# Shaping a minibinder against a Campylobacter NFACT family protein

The target, a Campylobacter NFACT family protein (possibly one domain of it): MKYTELMQLQNFFSQFKKIDFIKRVNDNILELSFNRERFIFDLTRGMSAIYTAKLMSKNYNAPFDFMLKKYFNNAFIKEVKLLQDNRILCFSVKVDKAYKSYESKIYFEFTGKNTNAIITDEKDLIIEALRHIDKSYRVVKPNVVLEALKPVSYTNL

The starting binder, 64 residues long: DEEEELRRNGRLRLVVLFGDDPDDPPPFFFVDRDGRVYTPSSSLSRERAARIAREFLARVRRLQ

In silico complex, binder last:
């Protein structure tokens, strides 16, 4: 996807002020609601997409699904940022509770066969992820600081 | 037309397809909620683009 097309995604989602919820509706498919407008973030490997549709919703109760509720229900959007060298869209949010607030991020990785959704705190410490990775080339699991993916190898083009 | 077929399948207002190769342009980059049309990369053959659109629509229908 060209830089200008990717920037249109950032601009489009930057219009919204609040996330109502993020919910897993299928194994690799999330439904996001922004100011009551619903979008599908489909993280199917090799066929990832963003679109609007009404999908049948399955129920999930894994730790990842619990953290989606804890950190993104009624969350105020601080920033929407496209990581320019990758197909990664990041939402930075704040949720106010009675006497404290949580700041967190979610990274949506539309990176081909290795798609992911990664919840972090404001300092990129991983809280949970749709897909845990524990390999020599990458670690994505709770209590690990999320490291930036290297840019697509444009120097080898 | 692949855009019209996607729109005719109901409630699709924003469609961005990401391919399996992060270096390849996406096959389609479709209509936003304001009706602005985004076209696929010119490097993608018309026949391949049509096949990808049909496979995408079939997937969405199975999930509904």
């Amino acid at each position: 996807m060209k830089y200008t097309e990717l920037m249109q995604l950032q601009n489009f989602f930057s219009q919204f002020k609040k996330i109502d919820f993020i919910k897993r509706v299928n194994d690799n498919i999330l439904e996001l609601s922004f100011n009551r407008e619903r979008f599908i973030f489909d993280l199917t490997r090799g066929m990832s997409a963003i679109y609007t549709a009404k999908l049948m919703s399955k129920n999930y109760n894994a730790p990842f699904d619990f953290m989606l509720k804890k950190y993104f229900n009624n969350a105020f959007i601080k920033e929407v940022k496209l990581l320019q060298d990758n197909r990664i869209l990041c939402f930075s949010v704040k949720v106010d509770k009675a006497y404290k607030s949580y700041e967190s991020k979610i990274y949506f990785e539309f990176t081909g066969k290795n798609t992911n959704a990664i919840i972090t705190d404001e300092k990129d410490l991983i809280i949970e992820a749709l897909r845990h990775i524990d390999k020599s080339y990458r670690v994505v699991k709770p209590n690990v600081v999320l490291e930036a993916l290297k840019p697509v190898s444009y120097t080898n083009l | 037309d692949e855009e019209e077929e996607l729109r005719r399948n109901g409630r699709l207002r924003l469609v961005v397809l990401f391919g399996d190769d992060p270096d390849d342009p996406p096959p389609f980059f479709f209509v936003d909620r304001d009706g602005r049309v985004y076209t696929p990369s010119s490097s993608l053959s018309r026949e391949r683009a049509a096949r990808i659109a049909r496979e995408f629509l079939a997937r969405v229908r199975r999930l509904q």

The binder's first strand pairs with the target: Leu14, Val16 and the nearby loop residue Phe18 form backbone hydrogen bonds with target Thr52, Ile50 and Ser48. The binder's second helix lies across target Met47, Tyr51, Ile29 and Leu55.

All structures and binding effects here are computed, not measured in a laboratory. Each mutant is built from the current lead, initially the starting binder, and compared with it. Its mutations carry forward only if it comes out ahead.

## The pairing strand and the second helix

What does Arg13→Asn + Asp20→Arg + Leu63→Ala do? The mutant is predicted to bind far more weakly. It has no reliable pose, so only the old contacts offer clues. Alanine probably cannot cover target Ile29 and Leu55 as leucine does, and Arg20 may be repelled by target Lys113, which the aspartate touches.

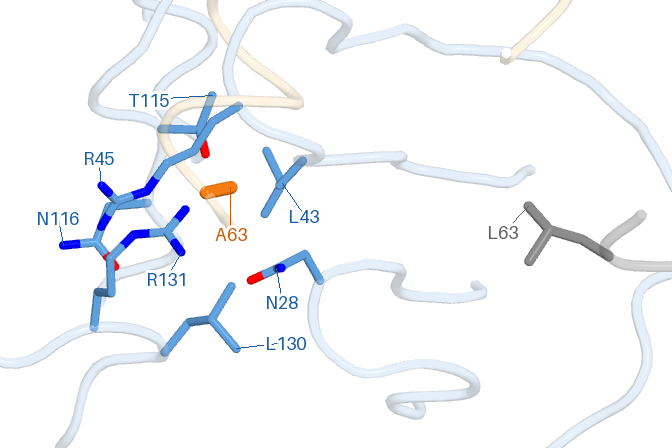
Leu63→Ala laid onto the lead's pose, with the old side chain gray, the new one orange, and target residues including Asn28, Leu43 and Arg45 blue. Here and below, any dashes link polar atoms that lie close in one sampled model; the discussion ignores those that don't recur across predictions.

How does Arg11→Asn + Leu12→Trp + Arg59→Asn fare? It is expected to reduce affinity sharply, and its placement is uncertain. Of the three original residues, only Arg59 steadily engages the target, through a salt bridge to Asp42 and contacts with Met47. A short, neutral asparagine cannot keep that bridge, a plausible cause.

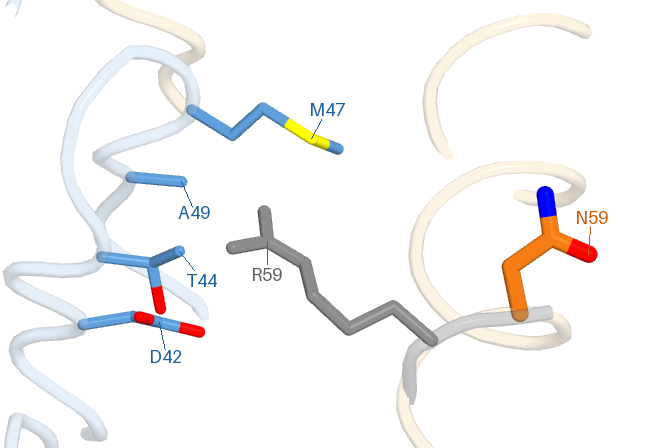
Arg59→Asn beside target Asp42, Thr44, Met47 and Ala49.

What follows from Leu14→Glu + Phe18→Val + Pro26→Glu? Predicted binding is greatly diminished, with no dependable complex. Glu14 would bring a charge against target Phe12, Phe13 and Phe39. Valine is probably too small to replace the Phe18 ring, which spans target Leu9, Ile50 and Phe110.

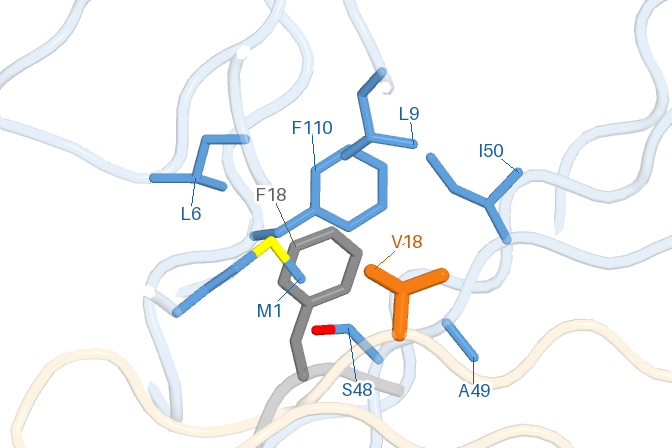
Phe18→Val laid onto the lead's pose, among target Leu9, Ile50 and Phe110.

What about Arg13→Asn + Phe18→Tyr + Leu63→Ile? This mutant is far inferior by the score and cannot be placed reliably. Tyrosine adds a hydroxyl in largely nonpolar surroundings, while isoleucine branches closer to the backbone and may fit target Ile29 and Leu55 poorly. Neither effect is isolated.

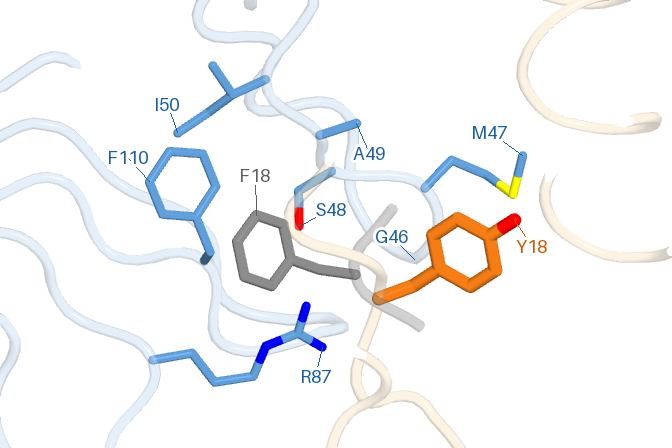
Phe18→Tyr near target Ile50, Arg87 and Phe110.

How does Leu14→Trp + Pro22→Ser + Phe56→Val compare? It is predicted to bind more weakly, in an unresolved orientation. Tryptophan may crowd the target phenylalanines around binder position 14, and valine offers target Tyr51 less surface than the Phe56 ring does.

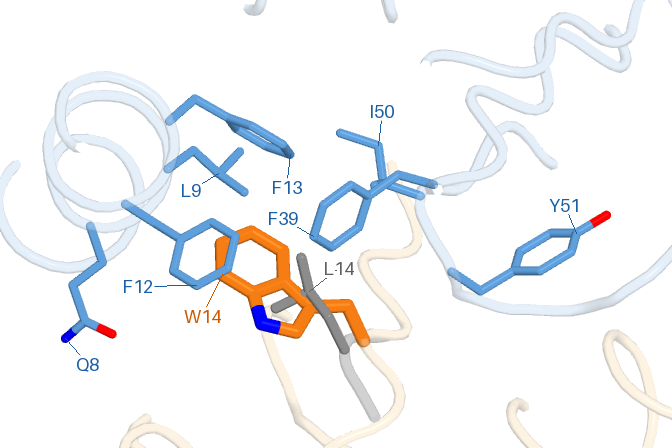
Leu14→Trp beside target Phe12, Phe13 and Phe39.

What happens with Leu14→Ile + Leu17→Ala + Pro26→Val + Gln64→Met? Expected affinity falls, and the pose is doubtful. The last three positions only graze the target in the current lead, so suspicion falls on the changed shape of residue 14 against the target's aromatic patch.

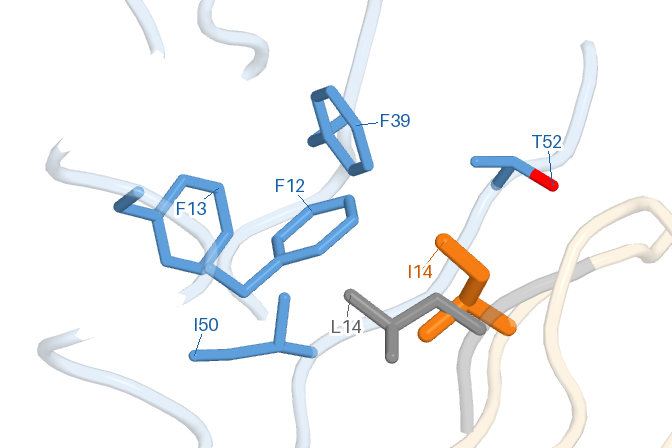
Leu14→Ile with target Phe12, Phe13, Phe39 and Thr52.

What is the effect of Tyr38→Gln + Phe56→Tyr + Val60→Asn? The set is predicted to diminish binding severely and yields no trustworthy pose. Binder Phe56 and Val60 both rest on target Tyr51, so making them more polar may spoil a shared hydrophobic contact. Binder Tyr38 has no lasting target partner.

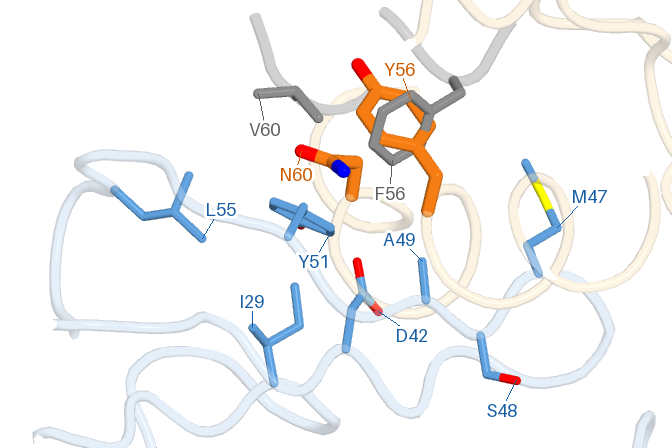
Val60→Asn + Phe56→Tyr laid onto the lead's pose, near target Ile29, Tyr51 and Leu55.

Where does Asp23→Lys + Asp24→Leu + Leu63→Phe land? It is much inferior by the score, with its binding mode unsettled. A rigid ring may not fit where leucine meets target Ile29 and Leu55. The loop also loses two negative charges, one of them close to target Arg87.

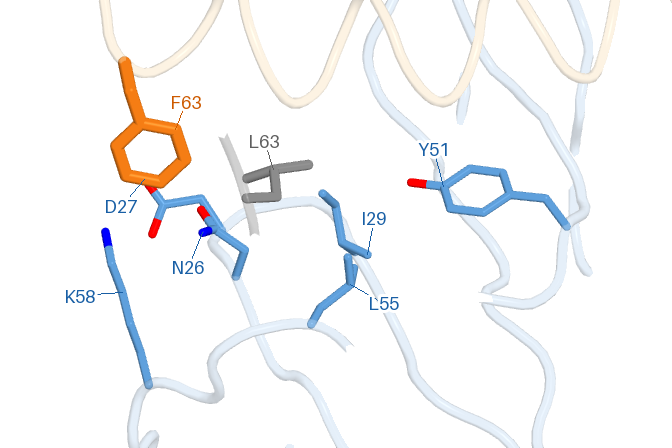
Leu63→Phe laid onto the lead's pose, near target Asn26, Ile29 and Leu55.

## The loops and the rim of the site

What comes of Arg11→Trp + Leu12→Met + Arg33→Lys? Predicted binding is about the same, so the current lead stays. None of these loop positions holds a stable target contact before or after, which may explain why even tryptophan is tolerated.

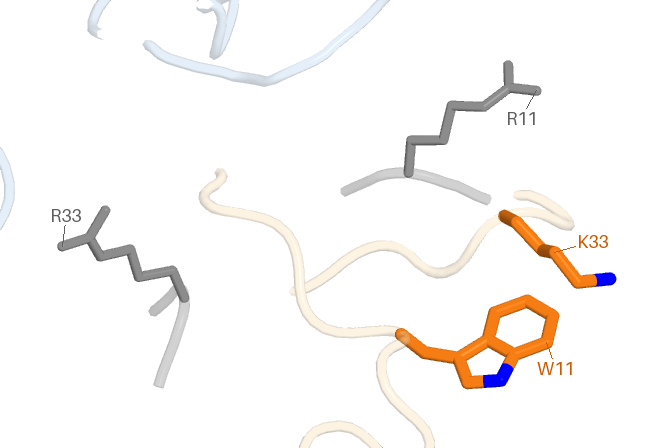
Arg33→Lys + Arg11→Trp, with the old binder laid onto the new pose and no target residue close enough to draw.

How does Phe18→Lys + Gly19→Tyr + Arg33→Thr + Gln64→Leu perform? It is predicted to bind much more weakly, and no clear pose emerges. Lysine puts a charge where the ring meets target Leu9, Ile50 and Phe110, which is probably costly. Tyr19 might also disturb the backbone hydrogen bond to target Arg87.

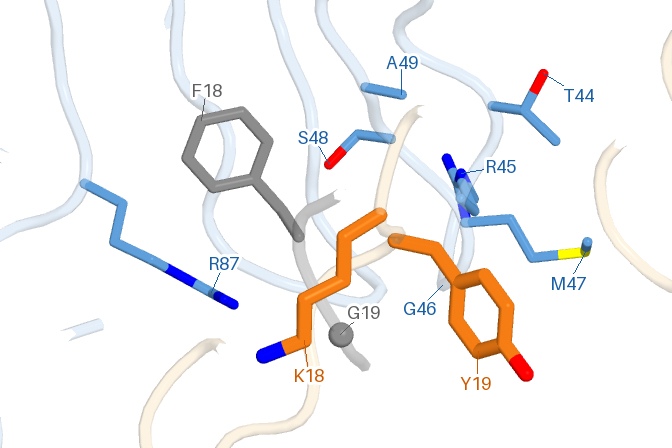
Phe18→Lys + Gly19→Tyr laid onto the lead's pose, near target Met47, Ser48 and Arg87.

What does Glu3→Leu + Gly19→Pro + Asp24→Glu + Glu55→Arg do? It is predicted to bind more tightly and becomes the current lead. Positions 3 and 55 make no lasting contact, Glu24 brushes target Arg87 as aspartate did, and Pro19 loses glycine's hydrogen bond to that arginine. Elsewhere, binder Phe28 gains target Phe12, while binder Arg59 loses its hydrogen bond to target Met47. Proline may stiffen the loop usefully, but the contacts do not clearly explain the gain.

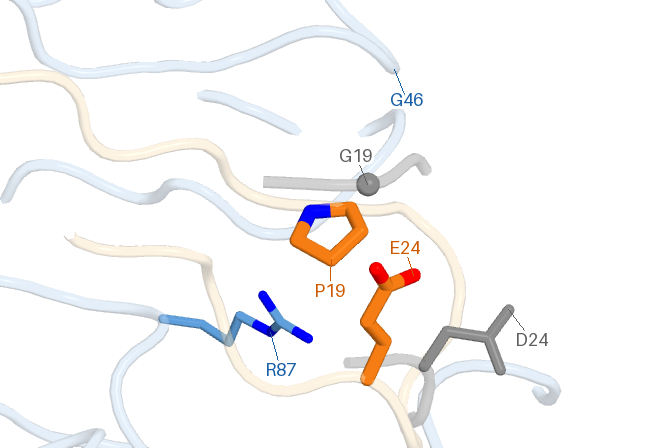
Gly19→Pro + Asp24→Glu near target Gly46 and Arg87.

## Around target Ala49 to Ala53

How does Arg13→Tyr + Leu17→Met + Phe56→Trp fare? It is expected to enhance affinity, and all three mutations are kept. Residue 13 shifts from target Thr52 to Ala53, Met17 firms up a glancing contact with target Ala49, and Trp56 presents a larger ring to target Tyr51. Together these may outweigh two lost contacts, binder Arg7 with target Phe12 and binder Val16 packing with target Ile50.

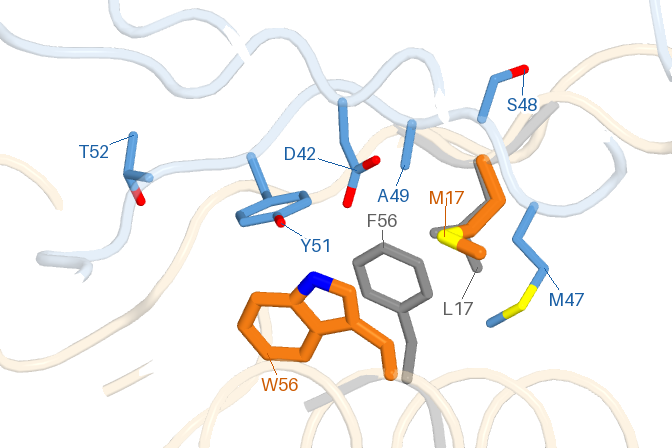
Phe56→Trp + Leu17→Met beside target Met47, Ala49 and Tyr51.

What about Leu12→Gly + Phe30→Thr + Ala58→Arg? The mutant is superior by the score and takes over as the current lead. Position 12 still only skims target Thr52 and the other two have no stable partner, so the benefit seems indirect. Binder Glu2 now engages target Gln8, and binder Leu3 reaches target Leu9, suggesting that the first helix resettles. In exchange, binder Arg8 loses its salt bridge to target Glu37, and binder Leu14 and Phe28 leave target Phe12.

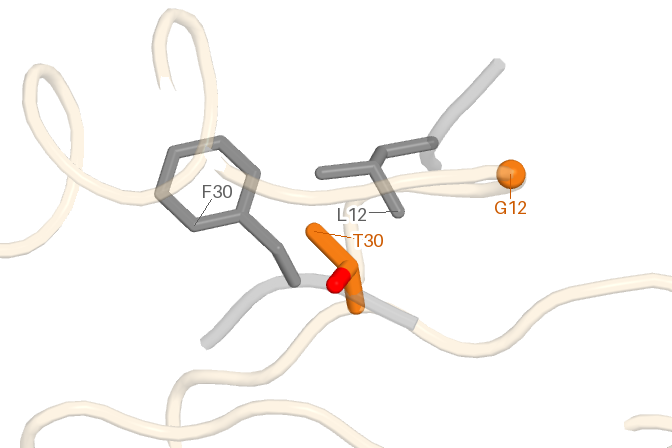
Leu12→Gly + Phe30→Thr, with no target residue near enough to show.

## The long loop and the helix beside target Tyr51

What follows from Phe18→Tyr + Pro19→Tyr + Pro22→Trp? Binding is predicted to be far weaker. Tyr18 keeps most of its contacts, trading target Ala49 for Met1 and Arg87, and Tyr19 adds target Met47. Trp22 finds no stable partner, and binder Pro26 loses target Leu6. The contacts hardly explain so large a drop. Both mutants carrying Tyr18 fare badly, hinting at a cost for burying its hydroxyl, though neither tests it alone.

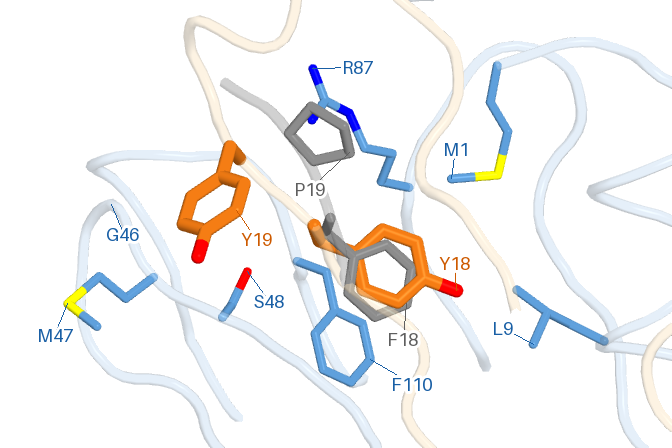
Phe18→Tyr + Pro19→Tyr among target Leu9, Met47, Arg87 and Phe110.

How does Pro19→Tyr + Asp21→Glu + Trp56→Leu compare? It is expected to reduce affinity greatly. Positions 19 and 21 both lose backbone hydrogen bonds to target Arg87, with Tyr19 resting on target Met47 instead. Leu56 retains target Tyr51 and adds Ala49, but has no aromatic face. Contacts elsewhere shift both ways, leaving the released loop and the missing ring as likely causes.

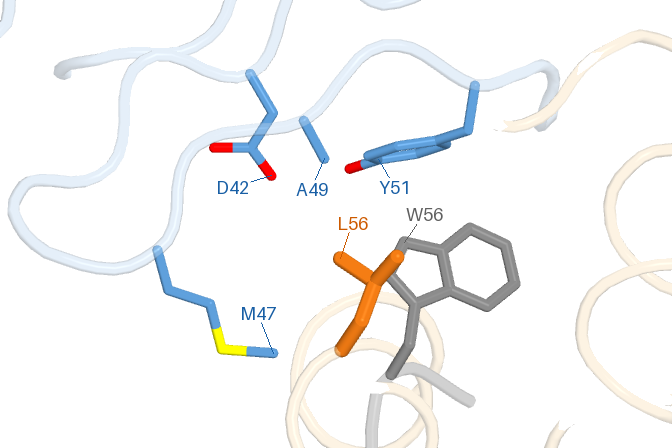
Trp56→Leu with target Asp42, Met47, Ala49 and Tyr51.

What happens with Pro25→Arg + Phe28→Tyr + Leu63→Ile? Predicted binding drops steeply, and the complex cannot be modelled with confidence. In the current lead, Pro25 touches target Glu5, and Phe28 covers target Glu5, Gln8 and Leu9. A looser loop or an added hydroxyl could upset this patch, and Ile63 may again be the wrong shape.

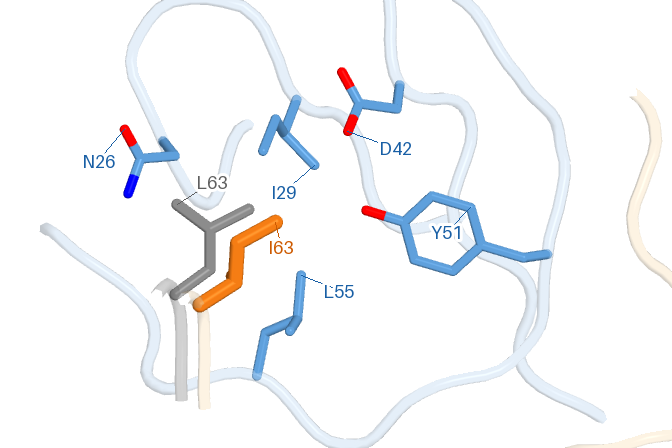
Leu63→Ile near target Ile29, Tyr51 and Leu55.

## The patch at target Leu9 and Ile50

What is the effect of Val16→Ile + Ser42→Ala + Ile52→Leu? The set is predicted to boost binding and is carried forward. Ile16 keeps valine's contact with target Leu9 and its backbone bond to target Ile50, and now packs against Ile50 too. Its extra carbon plausibly fills a small gap. The other two positions stay out of steady contact but could contribute indirectly: binder Leu3 gains target Gln8 and binder Trp56 gains target Ala53, while binder Met17 loses target Ala49.

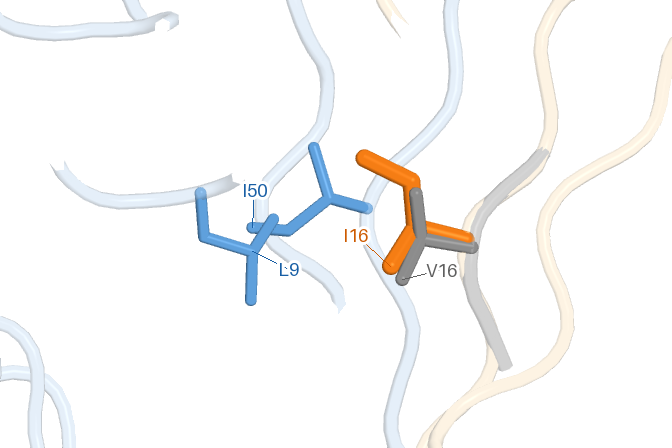
Val16→Ile beside target Leu9 and Ile50.

Where does Glu2→Pro + Ile16→Leu + Leu63→Phe land? It is far inferior by the score. Pro2 gives up the hydrogen bond and packing with target Gln8, and Leu16 loses the packing with target Ile50. Binder Phe28 also leaves target Glu5 and Gln8. Phe63 adds target Asn26, and binder Asp23 forms a salt bridge with target Lys2, but such gains apparently do not compensate.

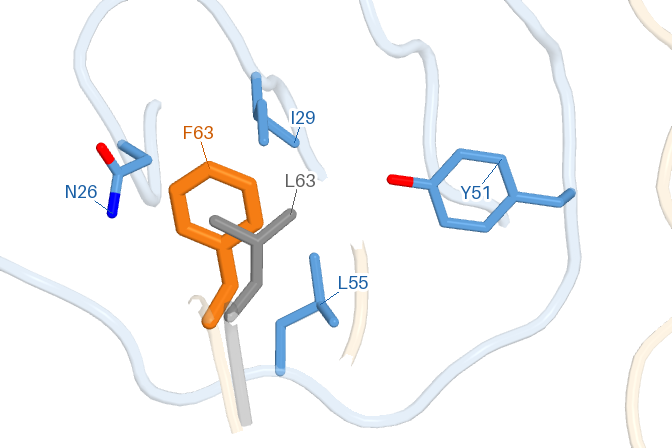
Leu63→Phe with target Asn26, Ile29, Tyr51 and Leu55.

## The whole interface

The best design is the mutant that introduces Val16→Ile + Ser42→Ala + Ile52→Leu, on top of the three sets kept earlier. It is predicted to bind far more tightly than the starting binder.

Its sequence: DELEELRRNGRGYLVIMFPDDPDEPPPFFTVDRDGRVYTPSASLSRERAARLARRWLRRVRRLQ

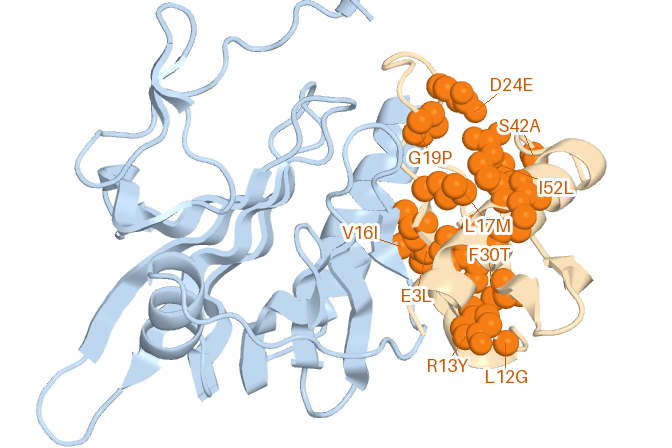
The final complex, with the target pale blue, the binder pale orange, and side chains that differ from the start as orange spheres.

Because every mutant combines mutations, the preferences at single positions are inferences. The predictions favor a strand paired with target Ser48, Ile50 and Thr52 and carrying closely fitted nonpolar side chains: leucine at binder position 14, isoleucine at 16 and phenylalanine at 18.

On the second helix, they favor tryptophan at 56 and valine at 60 against target Tyr51, arginine at 59 for target Asp42, and leucine at 63 against target Ile29 and Leu55. Around this core, the favored design has a Pro19 loop whose backbone bonds to target Arg87, while binder Glu2, Leu3 and Phe28 cover the target helix around Gln8 and Leu9.

The predictions argue against charge at binder positions 14 or 18, added polarity at 18, 56 or 60, tyrosine at 19, and resizing or rebranching Leu14 or Leu63. Loop positions with little target contact, such as 11, 12 and 33, appear to leave more room for variation.